# Side-chain replacements in a minibinder against a Chloroflexota carboxymuconolactone decarboxylase-like protein

The target was a carboxymuconolactone decarboxylase-like domain-containing protein from Chloroflexota, represented by this sequence: MARVEQLTDTADIDEKFHHIVKEIIGSRGRISGPFSVLLHSPEIAGRTAHLGEFIRFESTLDDDIRELAIIGAAKEMNCDYEWSGHVTIARNAGVPENVLETVRMSGNITDLDHKYQIVISYGRELLGKKRVTDETYSAAHQLFGTQGITELTTTYGYYSMLACVLNAFEVMPEPGKETLSR

The starting design was a 66-residue minibinder: SRRAAGEALIRIADELLAEAADDEDYLREQLLKLRHLARKIRDTSPDLSDRLRETARRVVEIIREN

The predicted pose of the binder on its target:
Amino acid sequence: MARVEQLTDTADIDEKFHHIVKEIIGSRGRISGPFSVLLHSPEIAGRTAHLGEFIRFESTLDDDIRELAIIGAAKEMNCDYEWSGHVTIARNAGVPENVLETVRMSGNITDLDHKYQIVISYGRELLGKKRVTDETYSAAHQLFGTQGITELTTTYGYYSMLACVLNAFEVMPEPGKETLSR
Amino acid sequence: SRRAAGEALIRIADELLAEAADDEDYLREQLLKLRHLARKIRDTSPDLSDRLRETARRVVEIIREN
Repeated sequence: MARVEQLTDTADIDEKFHHIVKEIIGSRGRISGPFSVLLHSPEIAGRTAHLGEFIRFESTLDDDIRELAIIGAAKEMNCDYEWSGHVTIARNAGVPENVLETVRMSGNITDLDHKYQIVISYGRELLGKKRVTDETYSAAHQLFGTQGITELTTTYGYYSMLACVLNAFEVMPEPGKETLSR
Repeated sequence: SRRAAGEALIRIADELLAEAADDEDYLREQLLKLRHLARKIRDTSPDLSDRLRETARRVVEIIREN
């Protein structure tokens, strides 16, 4: 059970914020997950959703790269909800199963395709060590350019923020979903 | 460009429809991408926006059949 009521429509939300609720439903189909608790602060929820639209739908990153970053953030934050919501999307976006398993287990990356080595190293360094080494930064910049590395970095940060929300309010994955423990 | 991205997204969705893909989370993510881009380009590329909306309706049909 989440620590606060999960809000899924305009009920119990001040009428002046109902446009925010409608915008989130319009772009996301429904209110679930982190937005169901963020809506206790409607302005935060709306601005978070707006940034999320760019990251999910307008980023210059290829789908496999973006989804790999998302599940990487979920792993670093130990967030089962975020992992379970994205692992099958990542698989269908073309992330190989051995890459997903390497992320889940904090495994060795040396046998992975180069692009996946760099994305995983970037996230582990950024989120785990709190600084990215010159070597990893240069390799990511070479792959993605300045705009792409800006979007990659922001994707890691955005999903780390969502993981904080999910973990703090104890939002649990739907029953039967694939989690970090399997 | 947004036009090139829209045409690529339609091609991906057509392949998913032809393969009768059944991963609901993935299908819903593609549906949301199609709707998002259709809204963004409605005024500048209305023909492509209409194609994206039609593709989105076909994805809804696949989701309902699963």

The site was mostly helical. It combined the target's nonpolar F57 and I89 with charged residues, including R28, E53, R56, E58, D63 and the loop residue K177, and with the polar T88 and N92. The binder faced it mainly through its second helix and the preceding loop. All structures and binding effects described here were computed, and none was measured. Each variant was built on and compared with the baseline, the best design up to that point.

## E29V+K33F

Predicted affinity was lower with E29V+K33F. In the binder's second helix, E29 had formed a salt bridge with target R56, while K33 had paired with target D63 and rested against F57. The variant could not be placed reliably. Removing charges that complemented the site was a plausible cause, although the two replacements were not tested separately.

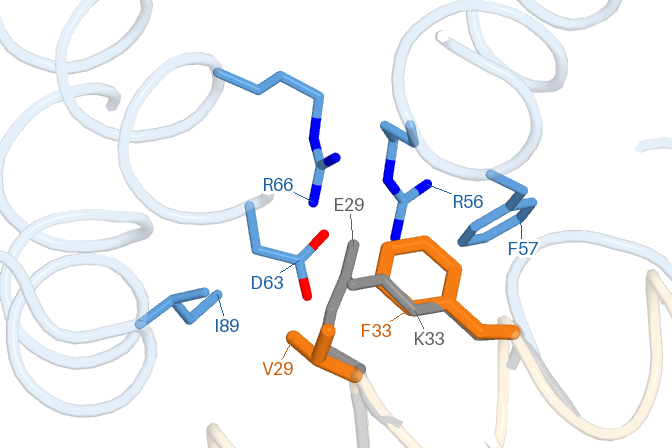
E29V+K33F laid onto the earlier design's pose near target R56, F57, D63 and I89, with old side chains in gray, new ones in orange and target residues in blue. Here and below, any dashes link polar atoms that lie close in one sampled model; the text counts only contacts that most of the models share.

## D25E

D25E reduced predicted binding. Early in the second helix, binder D25 had touched target I89 and formed a salt bridge with K177. Glutamate preserved the charge, yet no dependable binding mode emerged, suggesting that the shorter reach of aspartate mattered.

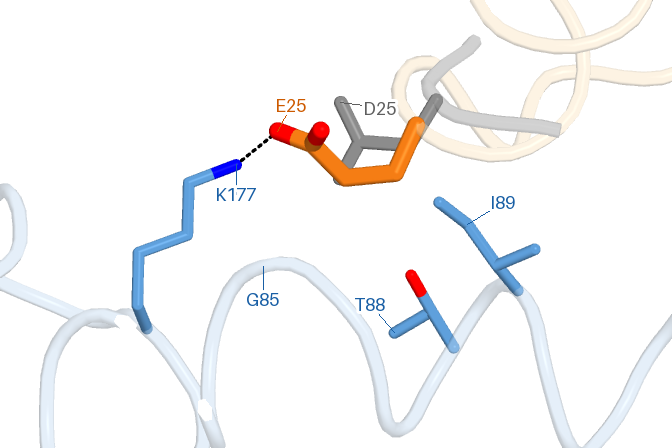
D25E beside target G85, T88, I89 and K177.

## L32N+H36K

Computed binding went down with L32N+H36K. Binder L32 had lain against target R28 and F57. One turn along, binder H36 had contacted target E53, F57 and E58, hydrogen bonding to the last. The new arrangement was uncertain, but a small amide and a flexible cation may have covered F57 less well than leucine and a ring.

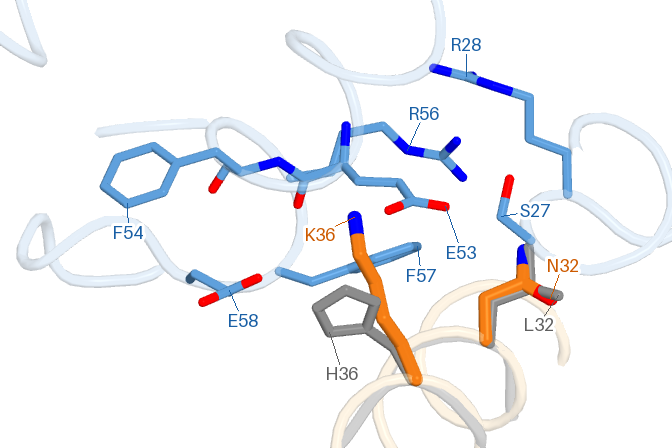
L32N+H36K superimposed on the earlier pose, near target R28, E53, F57 and E58.

## Y26S+R39F

The Y26S+R39F variant had lower predicted affinity. In the second helix, binder Y26 had covered target I89 and N92, whereas binder R39 had only grazed target G26, S27 and E53. No reliable complex was obtained. Loss of the tyrosine ring was a reasonable explanation, though R39F could also have contributed.

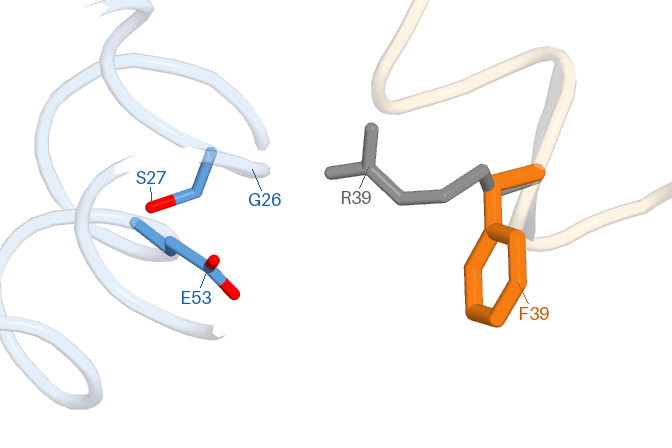
R39F laid onto the earlier pose, beside target G26, S27 and E53.

## D25V

Predicted binding was reduced by D25V, and the binder's position was left in doubt. Valine could in principle have kept the contact with target I89, but not the salt bridge to K177. Its branched side chain is also a relatively poor fit for helices, and either property might have been responsible.

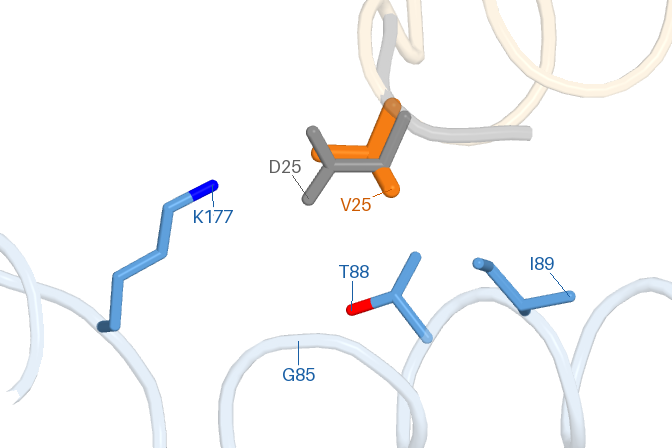
D25V near target T88, I89 and K177.

## L32F

With L32F, computed binding went down. An aromatic ring might have been expected to suit target R28 and F57, which leucine had contacted, but the variant found no convincing placement. The space there may have favored the size and shape of leucine over a larger, rigid group.

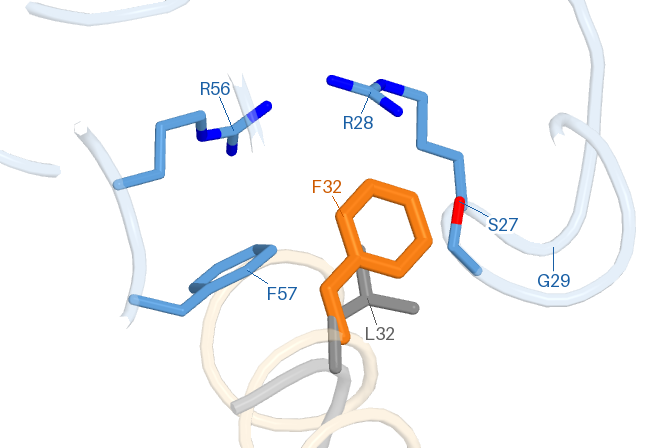
L32F among target S27, R28, R56 and F57.

## D25P+K33N

D25P+K33N lowered predicted affinity, so the starting design remained the baseline. The replacements removed the binder charges that had paired with target K177 and D63, and proline also constrains the backbone. Without a trustworthy model of the complex, these possible causes could not be distinguished.

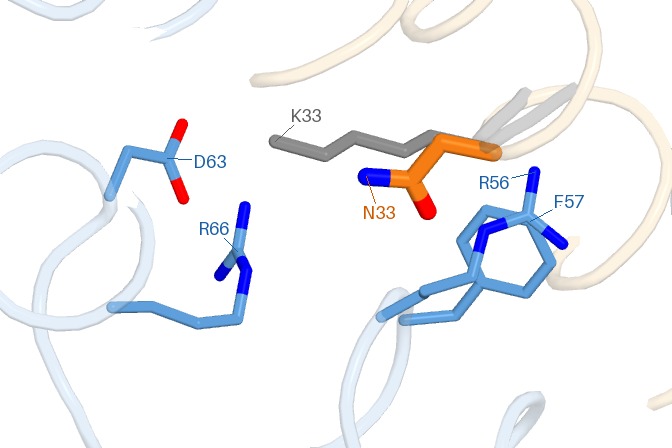
K33N near target R56, F57, D63 and R66.

## E7R

Predicted binding was improved by E7R, which became the baseline. Neither glutamate nor arginine at this first-helix position kept contact with the target. Elsewhere, binder D23 gained a hydrogen bond to target T88. The effect of the charge reversal was presumably indirect, and the contacts did not show how it arose.

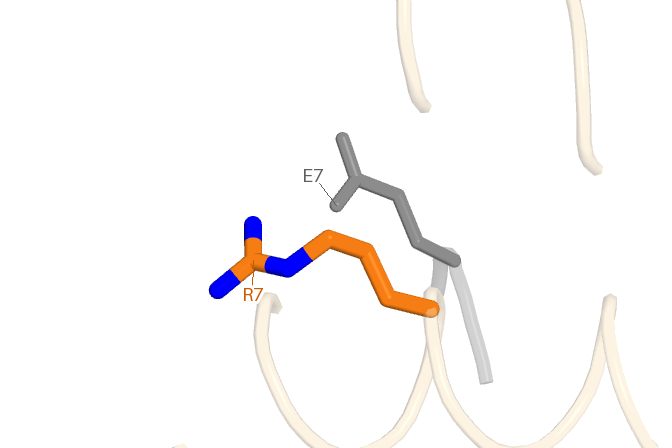
E7R on the binder, with no target residue close enough to be drawn.

## I12Y+H36Y

Predicted affinity was much higher with I12Y+H36Y, and both replacements were carried forward with E7R. In the first helix, binder I12 had brushed target D63, while Y12 made no lasting contact. Binder Y36 retained the histidine's packing against target E53, F57 and E58 and its hydrogen bond to E58. Binder K40 now lay against E58 as well as forming a salt bridge with it.

The salt bridges from binder R2 to target E58 and from binder K33 to target D63 were lost, as was the close approach of K33 to the similarly charged target R66. The larger ring at binder position 36 may have filled the site better while still donating a hydrogen bond, but its contribution was not isolated from that of I12Y.

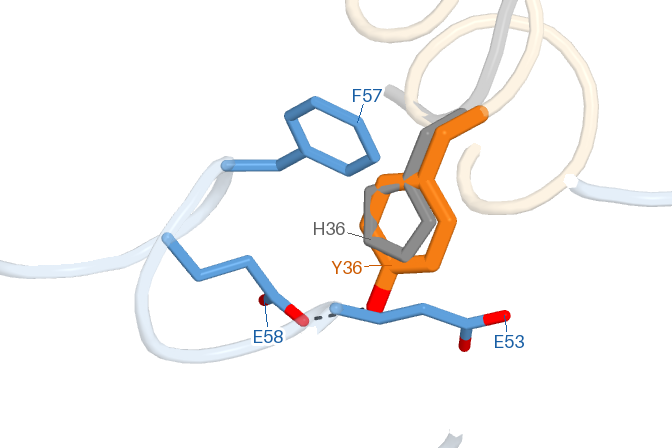
H36Y against target E53, F57 and E58.

## E29W

E29W sent computed binding sharply down. Tryptophan lay against target R56, H86 and I89, but the salt bridge to R56 was gone. Binder D23 also lost its hydrogen bond to target T88, and binder D25 its contact with I89. Added bulk apparently could not substitute for the charge pair, a reading consistent with E29V+K33F.

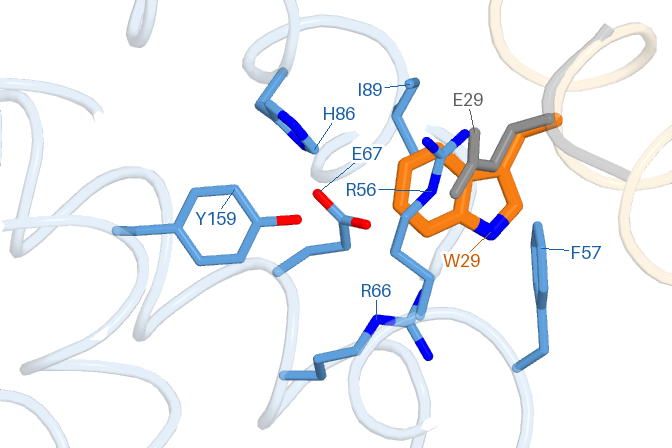
E29W surrounded by target residues including R56, H86 and I89.

## D23T

Predicted binding was greatly reduced by D23T. In the binder's loop, aspartate had hydrogen bonded to target T88 and touched N92, whereas threonine both touched and hydrogen bonded to N92. Binder Y26 gained contact with target A93, but binder D25 and K40 no longer packed against target I89 and E58, respectively. The change of partner may have shifted how the second helix sat.

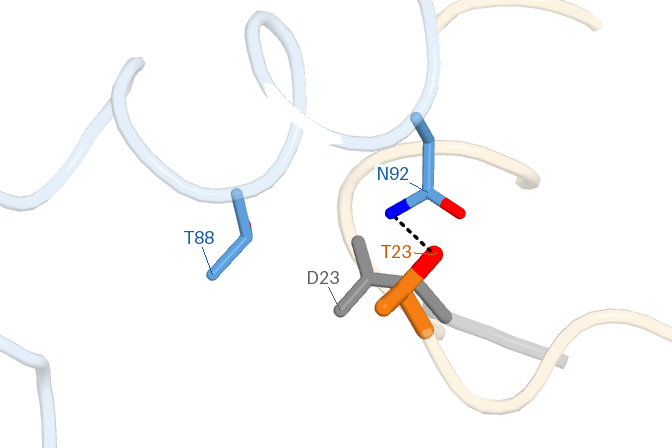
D23T beside target T88 and N92.

## D25I+K40N

D25I+K40N gave much lower predicted affinity. Binder I25 touched target I89 and K177 without the former salt bridge, and binder N40 scarcely reached target E58. Binder K33 regained its pairing with target D63, though it also returned close to R66. Losing charge pairs at both ends of the contact surface probably explained the decline, in unknown proportions.

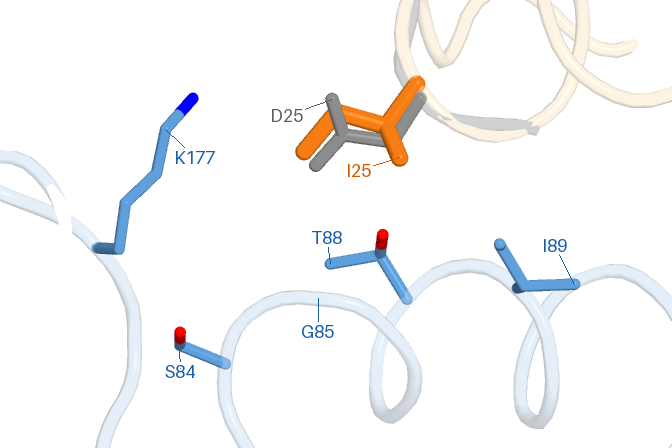
D25I near target T88, I89 and K177.

## Y36V+K40N

Computed binding went down steeply with Y36V+K40N, and no credible bound arrangement remained. Both original binder residues had engaged target E58, and Y36 had also covered E53 and F57. Valine offered neither ring nor hydroxyl, and asparagine no charge, so the pair probably released this end of the interface.

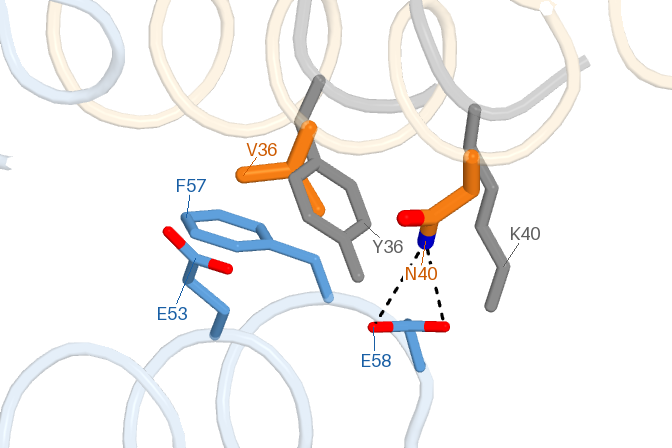
Y36V+K40N with target E53, F57 and E58.

## A21G+K40R

For A21G+K40R, predicted affinity was far lower. Binder R40 kept the salt bridge to target E58 but lacked the lysine's packing, and the faint contact of binder loop position 21 with target N92 disappeared. Binder D23 switched its hydrogen bond from target T88 to N92, binder D25 left target I89, and binder K33 approached target R66. A more flexible loop, a poorer fit of arginine, or both could have been responsible.

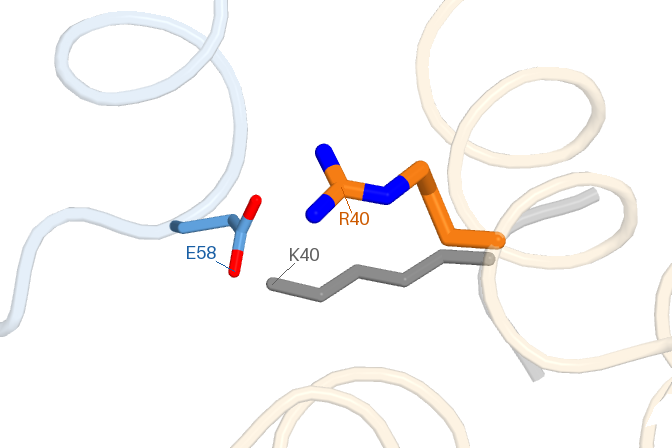
K40R beside target E58.

## A5K+E19Q

A5K+E19Q improved predicted binding and became the baseline. Both positions lay in the binder's first helix, where residue 5 made no persistent target contact before or after. Binder E19 had only skimmed target N92, whereas Q19 hydrogen bonded to its backbone. Unlike charged glutamate, glutamine can donate a hydrogen bond, which may explain the gain, although A5K could have contributed. The improvement came despite binder K33 moving close to target R66.

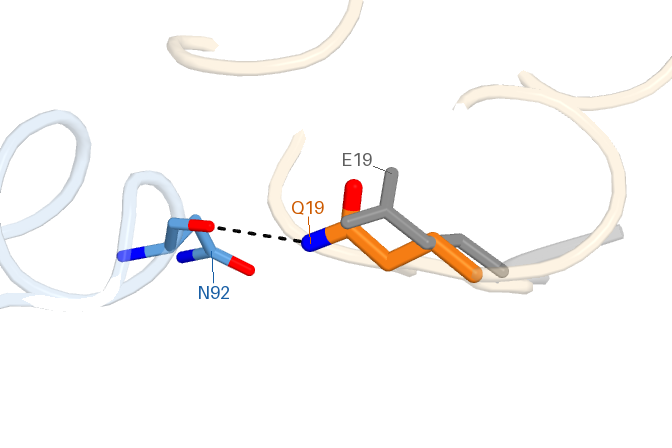
E19Q beside target N92.

## E7R+I12Y+H36Y+A5K+E19Q

The best design overall combined these replacements. It had a confidently modelled interface and much higher predicted affinity than the start.

Its sequence was: SRRAKGRALIRYADELLAQAADDEDYLREQLLKLRYLARKIRDTSPDLSDRLRETARRVVEIIREN

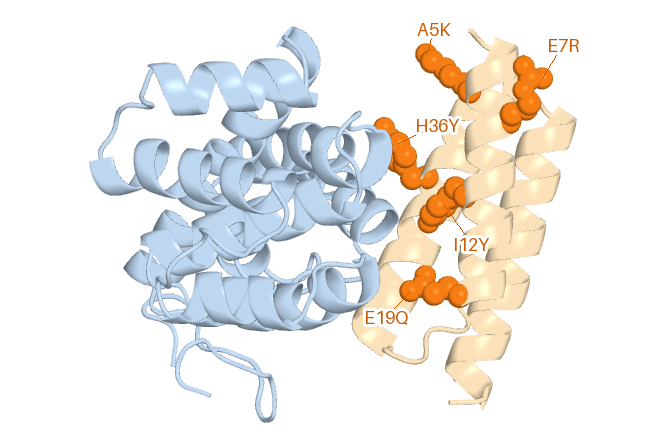
The whole final complex, with the target in pale blue, the binder in pale orange and side chains that differ from the start as orange spheres.

The predictions favored a second helix with charges matched to the site: binder D25 for target K177, binder E29 for target R56, and binder K40 for target E58. Between these, binder Y26 supplied a ring over target I89 and N92, while binder L32, K33 and Y36 surrounded target F57, with the tyrosine also hydrogen bonding to E58. At the polar edge, the favored design used binder D23 to bond to target T88 and binder Q19 to reach the backbone of target N92.

The predictions argued against exchanging the binder's paired acids for hydrophobic groups, and against variants that removed its aromatic rings at positions 26 or 36. Even the conservative D25E and L32F reduced computed binding, so side-chain size and shape appeared to matter alongside charge and polarity.